Mutating a minibinder against bacterial flavodoxin

The target is a bacterial flavodoxin, or possibly one domain of it: MKNIAIFYASSTGNTKAIAEQLSKNLDGIKEYNIKLTGCEYMRDYENLILGISTWEDGKMQEDWEKSWEEFSRIDFKNKKVAIFGLGNQKKYKNNFLDAMGKLYKQLIKANAQVIGFTSTIGYEFEKSEAVIENSFVGLALDLENKEDNLKKIEEWTTILKREFK

The starting binder is a 70-residue minibinder: QPPRSGSERRAEREEERELLELMLQNFQQAYAETVAELAAGEGDEAQLRREIAAQAQYIARTEERLRALQ

Folding the sequences together gives this model.
Amino acid sequence: MKNIAIFYASSTGNTKAIAEQLSKNLDGIKEYNIKLTGCEYMRDYENLILGISTWEDGKMQEDWEKSWEEFSRIDFKNKKVAIFGLGNQKKYKNNFLDAMGKLYKQLIKANAQVIGFTSTIGYEFEKSEAVIENSFVGLALDLENKEDNLKKIEEWTTILKREFK
Amino acid sequence: QPPRSGSERRAEREEERELLELMLQNFQQAYAETVAELAAGEGDEAQLRREIAAQAQYIARTEERLRALQ
């Protein structure tokens, strides 16, 4: 069995629910709430899933903000990391998933092998910091499309099962 | 906010270059791993070839962006 864990922060429970669904699809892998544990346990995993919501005009979720210095000191060399982001593409169409883009940039600076890019086809946002050449740097989930999110989670976990070490 | 100074602009370009170089290394490693899997006959060949094609595209575009910063 691969050494995989999910690390997330959640203000309203929506990101937590996504983490629970991902864990279920990946045979019950461990979930860590950063608010409760900080980031230190990330060092123990070869494969990580990080979950973050974007608020307002691209603002990072508050527990991620509080943990950012600790997170930024972690070296992700030889680790595979996949990211999921939750936002609202219609309400905040110029900042869709910007916090996921910020995670990506820090993970790259920290030597992570980032995996799990997804297509932007079918989305209606205007601008996103989480997009590189028409691809999201992770799984893009929309708070207003819960049924569609389930399909995307299923497809994404199939990909991750192949790509994780 | 005052206009960016020449030293600030140089620092921003150097930071972008460093990020793009790390991104390029990321894509190159993924490309090499996927090519090795294909050569070993592991996994789904059609899917591995699609992944290789995507990674090659990311590599080429990242190299183009790096050249534009020179």
């Amino acid at each position: 069995m691969k050494n995989i864990a999910i690390f997330y922060a959640s203000s309203t429970g929506n990101t937590k629910a996504i983490a629970e669904q991902l864990s279920k699809n990946l045979d019950g892998i461990k979930e860590y709430n950063i608010k409760l544990t900080g980031c230190e346990y990330m060092r123990d995993y070869e494969n990580l899933i990080l979950g973050i919501s974007t608020w307002e005009d691209g603002k990072m979720q508050e527990d991620w903000e509080k943990s950012w210095e600790e997170f930024s000191r972690i070296d992700f060399k030889n680790k595979k990391v996949a990211i999921f982001g939750l936002g609202n593409q219609k309400k905040y169409k110029n900042n869709f998933l910007d916090a996921m883009g910020k995670l990506y940039k820090q993970l790259i600076k920290a030597n992570a092998q980032v995996i799990g890019f997804t297509s932007t086809i079918g989305y209606e946002f205007e601008k996103s910091e989480a997009v590189i050449e028409n691809s999201f740097v992770g799984l893009a989930l929309d708070l207003e499309n819960k049924e569609d999110n389930l399909k995307k989670i299923e497809e994404w976990t199939t990909i991750l099962k192949r790509e994780f070490k | 906010q005052p206009p960016r100074s020449g030293s600030e602009r140089r620092a921003e370009r150097e930071e972008e270059r460093e990020l793009l170089e790390l991104m390029l290394q990321n894509f190159q490693q993924a490309y090499a791993e996927t090519v090795a899997e294909l050569a070993a006959g592991e996994g789904d060949e059609a899917q591995l070839r699609r992944e290789i094609a995507a990674q090659a595209q990311y590599i080429a575009r990242t190299e183009e962006r790096l050249r534009a910063l020179q």

Binder helix 1 lies against the target helix carrying Tyr104, Lys105, Ile108 and Lys109, and against the loop from Ala112 to Phe117. Binder helix 2 reaches target Phe117, Glu133, Ser135 and Arg162. No experimental data stand behind these structures or outcomes; all are computed predictions. Each step is compared with the parent sequence, the best design so far, and mutations carry forward only where noted.

Step 1 is L22Q. Binder Leu22, in helix 1, rests against target Ile108 and Lys109. Under L22Q, predicted affinity moves downward. The variant has no reliable pose, but a polar amide is plausibly a poor partner for the hydrocarbon side chain of Ile108.

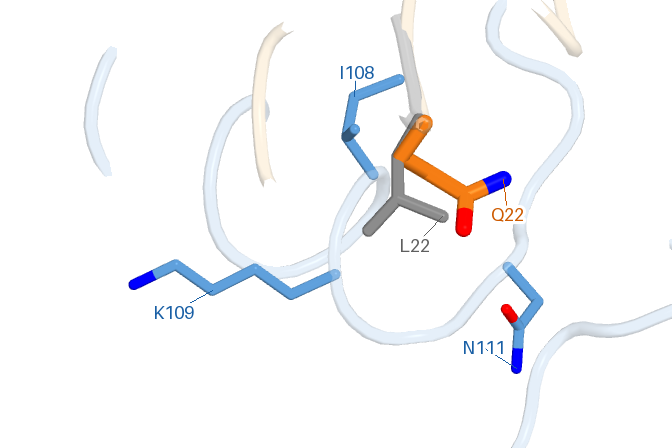
L22Q laid onto the parent's pose near target Ile108, Lys109 and Asn111, with the old side chain gray, the new one orange and target residues blue. Dashes in these pictures mark polar contacts in a single prediction; some don't hold up in repeat predictions, and the text doesn't count them.

Step 2 is F27W. Binder Phe27, in helix 1, contacts target Phe117. The modelled complex bearing F27W is likely looser than with the parent sequence. No clear binding mode emerges. Tryptophan keeps the aromatic character, so its larger ring may be the problem.

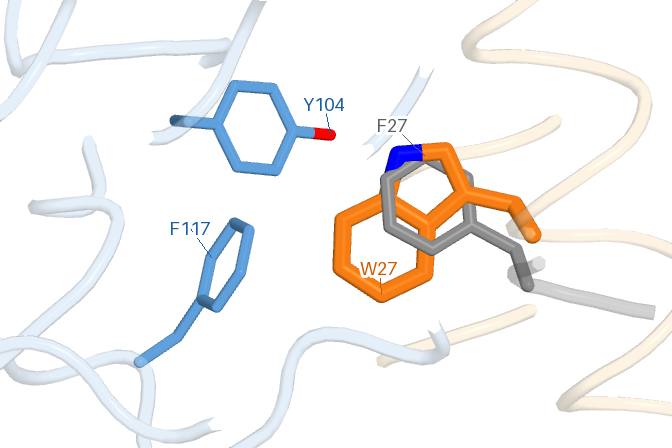
F27W beside target Tyr104 and Phe117.

Step 3 is N26E. Binder Asn26, in helix 1, touches target Ile108 and Gln113 and hydrogen bonds to the backbone of Ala112 and Val114, while its own backbone bonds to Gln113. The predicted binding outlook is negative, and the variant cannot be placed with confidence. Glutamate is longer and lacks the amide's hydrogen bond donor, which probably spoils the match to the loop.

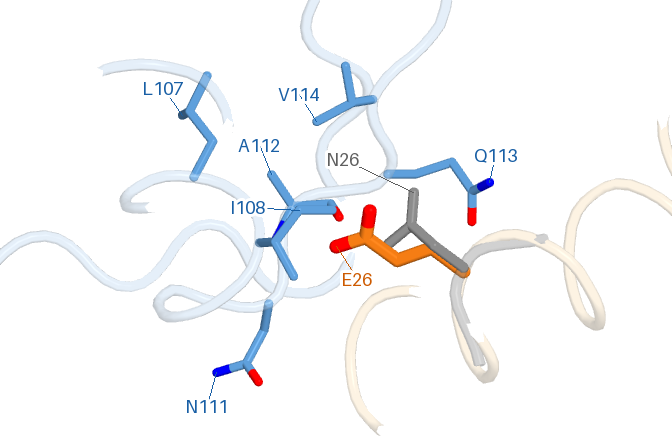
N26E laid onto the parent's pose, with target Ile108, Ala112, Gln113 and Val114.

Step 4 pairs N26D with E33K. Binder Asn26 holds that loop, and Glu33, further along helix 1, forms a salt bridge with target Lys80. The pair is predicted to weaken affinity, and the pose is uncertain. Aspartate matches asparagine in size but cannot donate a hydrogen bond, a plausible cause that cannot be separated from the charge reversal at 33.

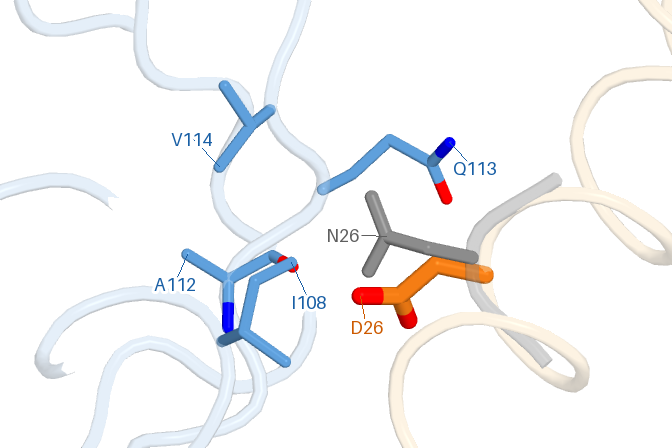
N26D laid onto the parent's pose, with target Ile108, Ala112, Gln113 and Val114.

Step 5 is T34Y. Binder Thr34, in helix 1, makes no lasting contact with the target. Under T34Y, computed affinity moves sharply upward. Tyr34 lies against target Glu163 and hydrogen bonds to it, apparently spanning a gap that threonine cannot. That seems to outweigh losing the contact of binder Leu22 with target Lys109 and the hydrogen bond of binder Gln47 with target Arg162. T34Y joins the parent sequence.

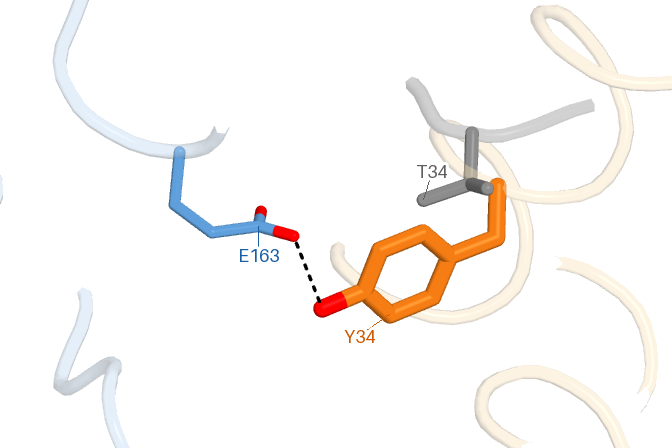
T34Y beside target Glu163.

Step 6 is L22I. Binder Leu22 now rests on target Ile108 alone. The complex bearing L22I is predicted to be far looser, with no dependable pose. Isoleucine is similarly hydrophobic but branches next to the backbone, so this position probably depends on leucine's shape too.

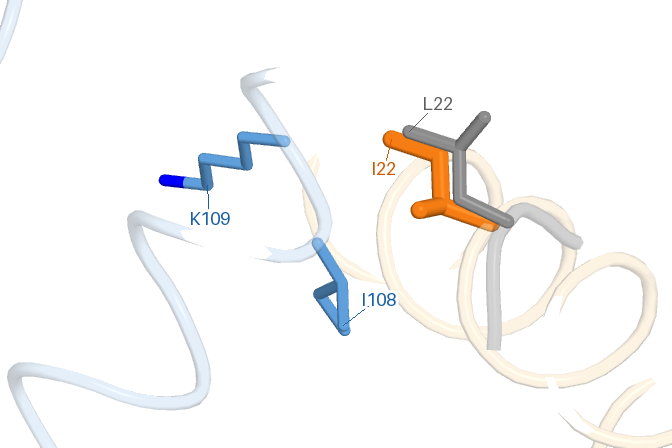
L22I beside target Ile108 and Lys109.

Step 7 combines F27Y and R61E. Binder Phe27 touches target Phe117 and Ile132, and binder Arg61, in helix 2, lies along target Glu133. The computed outlook is strongly negative, and no convincing pose appears. A hydroxyl in a nonpolar contact and a carboxylate beside Glu133 could each be responsible.

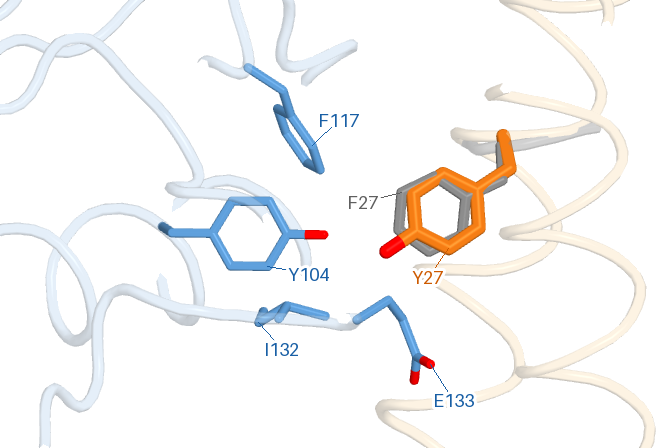
F27Y among target Tyr104, Phe117, Ile132 and Glu133.

Step 8 is E37W. Binder Glu37, in helix 1, has no consistent partner on the target. This mutation improves predicted affinity. Trp37 settles against target Glu163, likely adding contact surface while removing a negative charge near that acidic residue. E37W is carried forward.

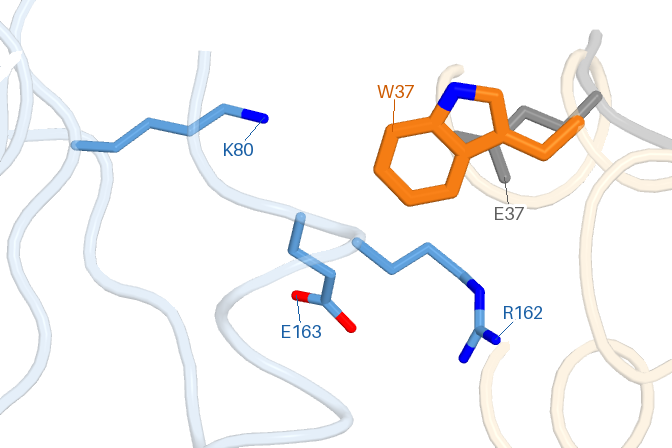
E37W near target Lys80, Arg162 and Glu163.

Step 9 combines Q29Y and Q47N. Binder Gln29, in helix 1, touches target Gln113, and binder Gln47, in helix 2, again hydrogen bonds to target Arg162 in this parent. Under the pair, expected affinity drops steeply. Both new residues only graze those partners, and binder Asn26 loses its bond to the target Val114 backbone. Asn47 may be too short, and Tyr29 may disturb the fit against the loop.

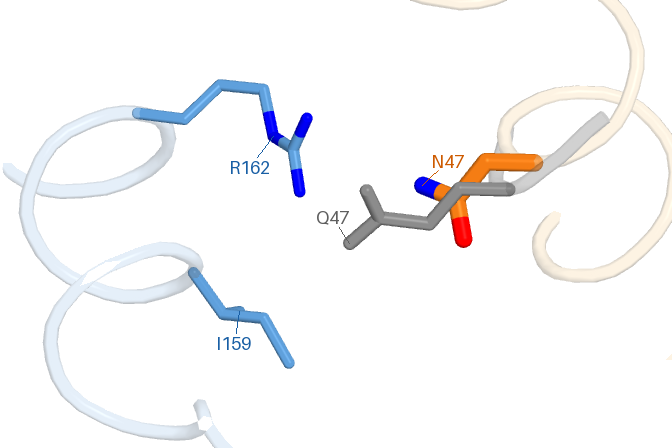
Q47N near target Ile159 and Arg162.

Step 10 combines E15L and Q29T. Binder Glu15, in helix 1, forms a salt bridge with target Lys109, while binder Gln29 touches target Gln113. The modelled complex is likely much looser than the parent's. Thr29 still reaches Gln113, but Leu15 finds no regular partner. The lost salt bridge is the obvious suspect, though neither mutation is tested alone.

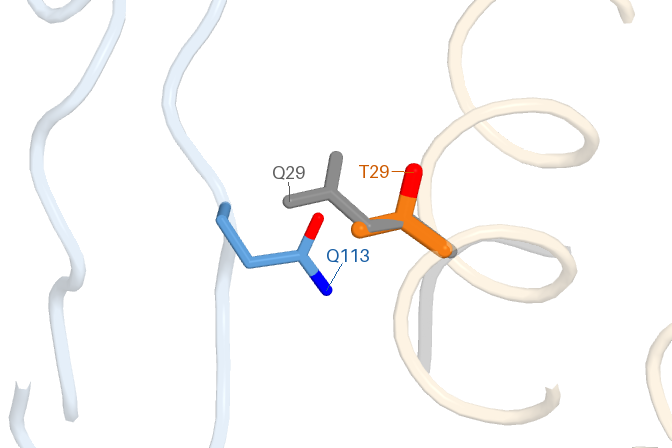
Q29T beside target Gln113.

Step 11 is F27I. Binder Phe27 sits against target Phe117. The predicted outlook is strongly negative, with no trustworthy pose. Given the tryptophan and tyrosine variants, the site seems to prefer the size and flat shape of a plain phenyl ring.

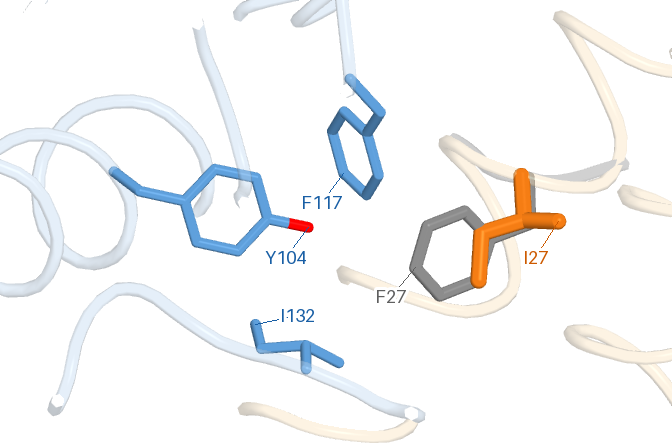
F27I near target Tyr104, Phe117 and Ile132.

Step 12 is A30I. Binder Ala30, in helix 1, just brushes target Gln113. The mutation greatly weakens computed affinity. Ile30 presses on Gln113, and binder Glu33 gains a hydrogen bond to it, but binder Asn26 loses its bond to the target Ala112 backbone and its own backbone bond to Gln113. Bulk one helical turn away probably pushes Asn26 out of register.

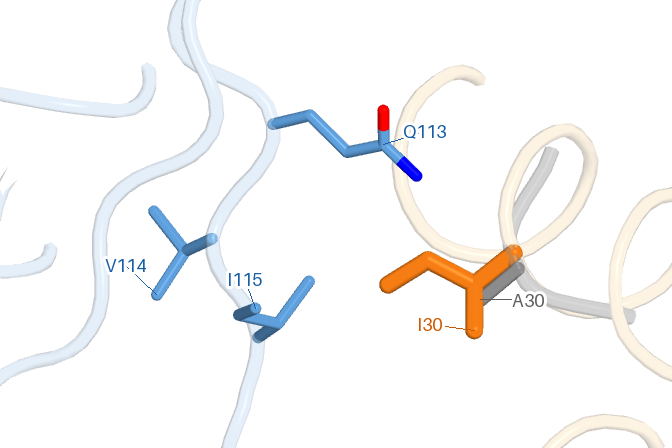
A30I beside target Gln113, Val114 and Ile115.

Step 13 is R61N. Binder Arg61 lies along target Glu133 and forms a salt bridge with it. Under R61N, predicted affinity hardly moves, and the parent sequence stays. Asn61 still touches Glu133 and hydrogen bonds to it, which appears to substitute adequately for the charge pair.

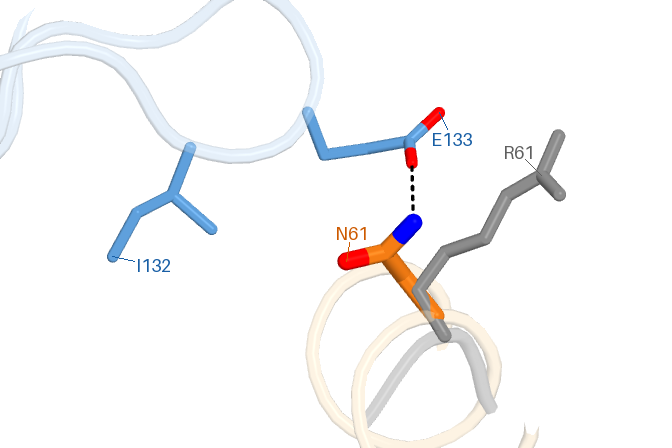
R61N beside target Ile132 and Glu133.

Step 14 combines A30L and Q47N. Binder Ala30 skims target Gln113, and binder Gln47 bonds to target Arg162. The complex is expected to be looser than the parent's. Leu30 contacts target Gln113 and Ile115, and binder Leu22 regains target Lys109, but Asn47 scarcely reaches Arg162. Gln113 also loses its contact with binder Gln29 and its bond to the binder Asn26 backbone. This again suggests crowding at 30, although Q47N may contribute.

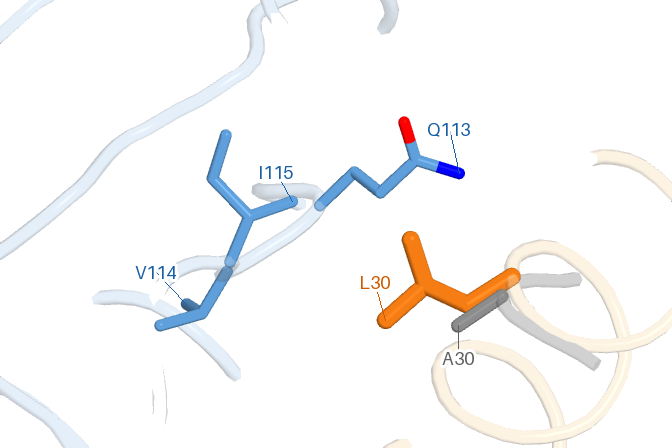
A30L beside target Gln113, Val114 and Ile115.

Step 15 combines L19I and N26D. Binder Leu19, in helix 1, rests on target Lys105 and Ile108, and binder Asn26 bonds to the target loop. The computed outlook is strongly negative, and the pose is unresolved. Losing the amide donor would fit the earlier results at 26, while the share due to L19I is unknown.

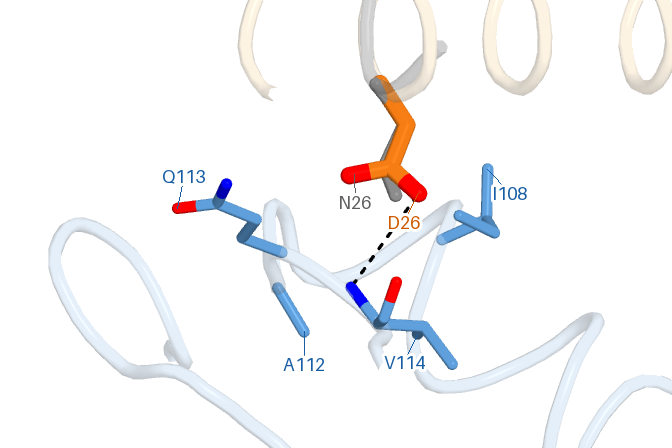
N26D near target Ile108, Ala112, Gln113 and Val114.

Step 16 is Y58E. Binder Tyr58, in helix 2, touches target Phe117, Glu133 and Ser135 and hydrogen bonds to the serine. Y58E severely weakens predicted affinity, leaving no credible pose. Glutamate presumably offers Phe117 less surface and puts a like charge near Glu133.

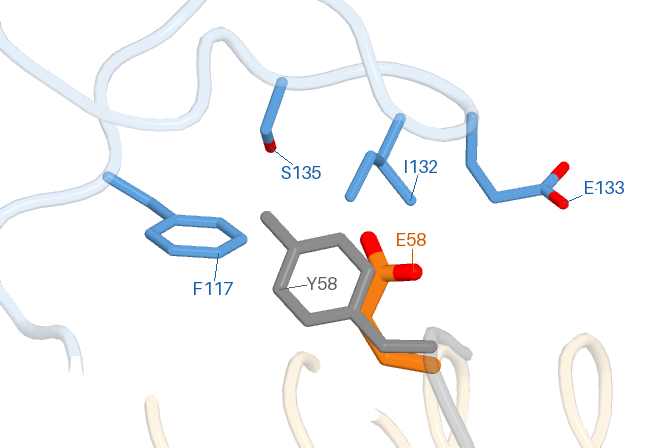
Y58E among target Phe117, Ile132, Glu133 and Ser135.

Step 17 combines Q55W and Y58R in helix 2. Binder Gln55 has no persistent contact, while binder Tyr58 meets target Phe117, Glu133 and Ser135. The modelled complex is likely tighter than the parent's. Trp55 rests on Phe117, and Arg58 touches Phe117 and Glu133 while keeping the Ser135 hydrogen bond. Binder Phe27 also gains contact with Glu133, and binder Tyr34 now touches and hydrogen bonds to target Arg162. Added aromatic packing and a positive charge near Glu133 may both help. The pair is carried forward.

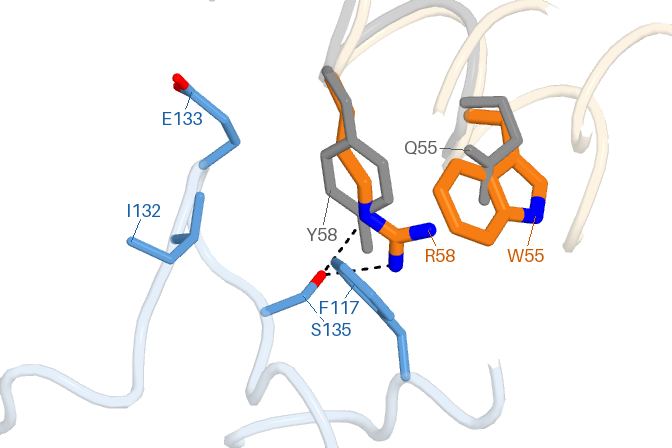
Q55W and Y58R among target Phe117, Ile132, Glu133 and Ser135.

Step 18 is N26Y. Binder Asn26 still touches target Ile108 and bonds to Ala112, Gln113 and Val114. Under N26Y, predicted affinity falls steeply, and no firm pose emerges. The large ring probably cannot reproduce a small amide's close bonds to the backbone.

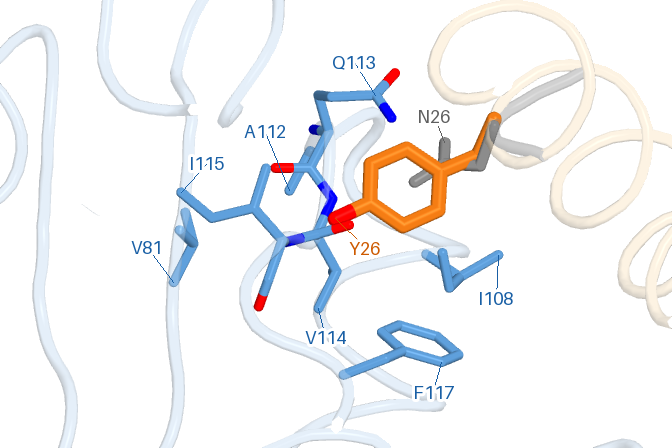
N26Y laid onto the parent's pose, with target residues including Ile108, Ala112, Gln113 and Val114.

Step 19 combines E33R and E42D. Binder Glu33 pairs with target Lys80, and binder Glu42, in the loop between the helices, has no stable contact. The predicted outlook is positive. Arg33 touches target Lys80 and Gln113 and forms a salt bridge with Glu163. Asp42 forms salt bridges with target Arg162 and Lys165, and its backbone bonds to Arg162. Binder Asn26 gains a hydrogen bond to Gln113, and binder Trp37 and Leu48 reach Lys165 and Arg162 respectively. Together these seem to outweigh the like charge beside Lys80, the lost contact of binder Gln29 with Gln113 and the lost bond of binder Tyr34 to Arg162. Both mutations are kept, and neither can be credited alone.

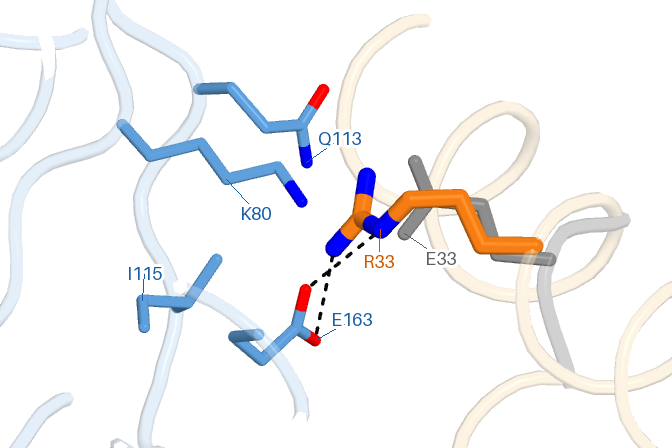
E33R among target Lys80, Gln113, Ile115 and Glu163.

The best design overall carries E33R, T34Y, E37W, E42D, Q55W and Y58R. Its interface is confidently modelled, and it is predicted to bind far better than the start: QPPRSGSERRAEREEERELLELMLQNFQQAYARYVAWLAAGDGDEAQLRREIAAWAQRIARTEERLRALQ

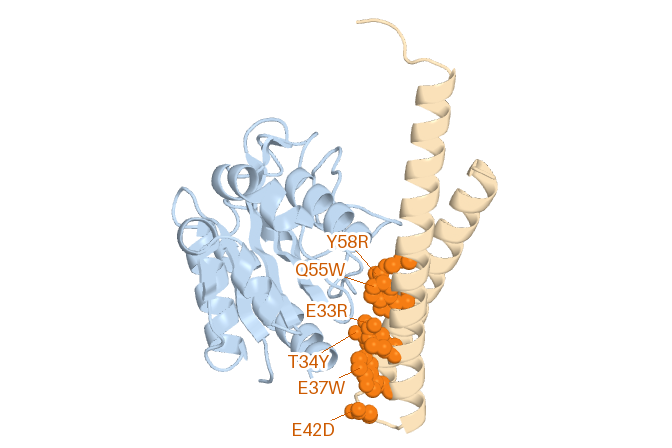
The whole final complex, with the target pale blue, the binder pale orange and side chains that differ from the start as orange spheres.

The predictions favor keeping the core of binder helix 1: Leu19, Leu22 and the untested Met23 around target Ile108, a plain phenyl ring at 27 against target Phe117, and asparagine at 26 bonding to the target loop backbone. They also favor a small residue at 30 and, on evidence from a paired mutation only, glutamate at 15 opposite target Lys109.

The predicted gains come around that core. Large aromatics at binder positions 34 and 37 reach target Glu163, with Tyr34 giving the largest improvement. Binder Trp55 with Arg58 suits the target surface at Phe117, Glu133 and Ser135, and binder Arg33 with Asp42 complements target Arg162, Glu163 and Lys165. Binder position 61 accepts arginine or asparagine. The predictions argue against reshaping binder positions 22, 26 or 27, adding bulk at 30, and placing acidic side chains near target Glu133.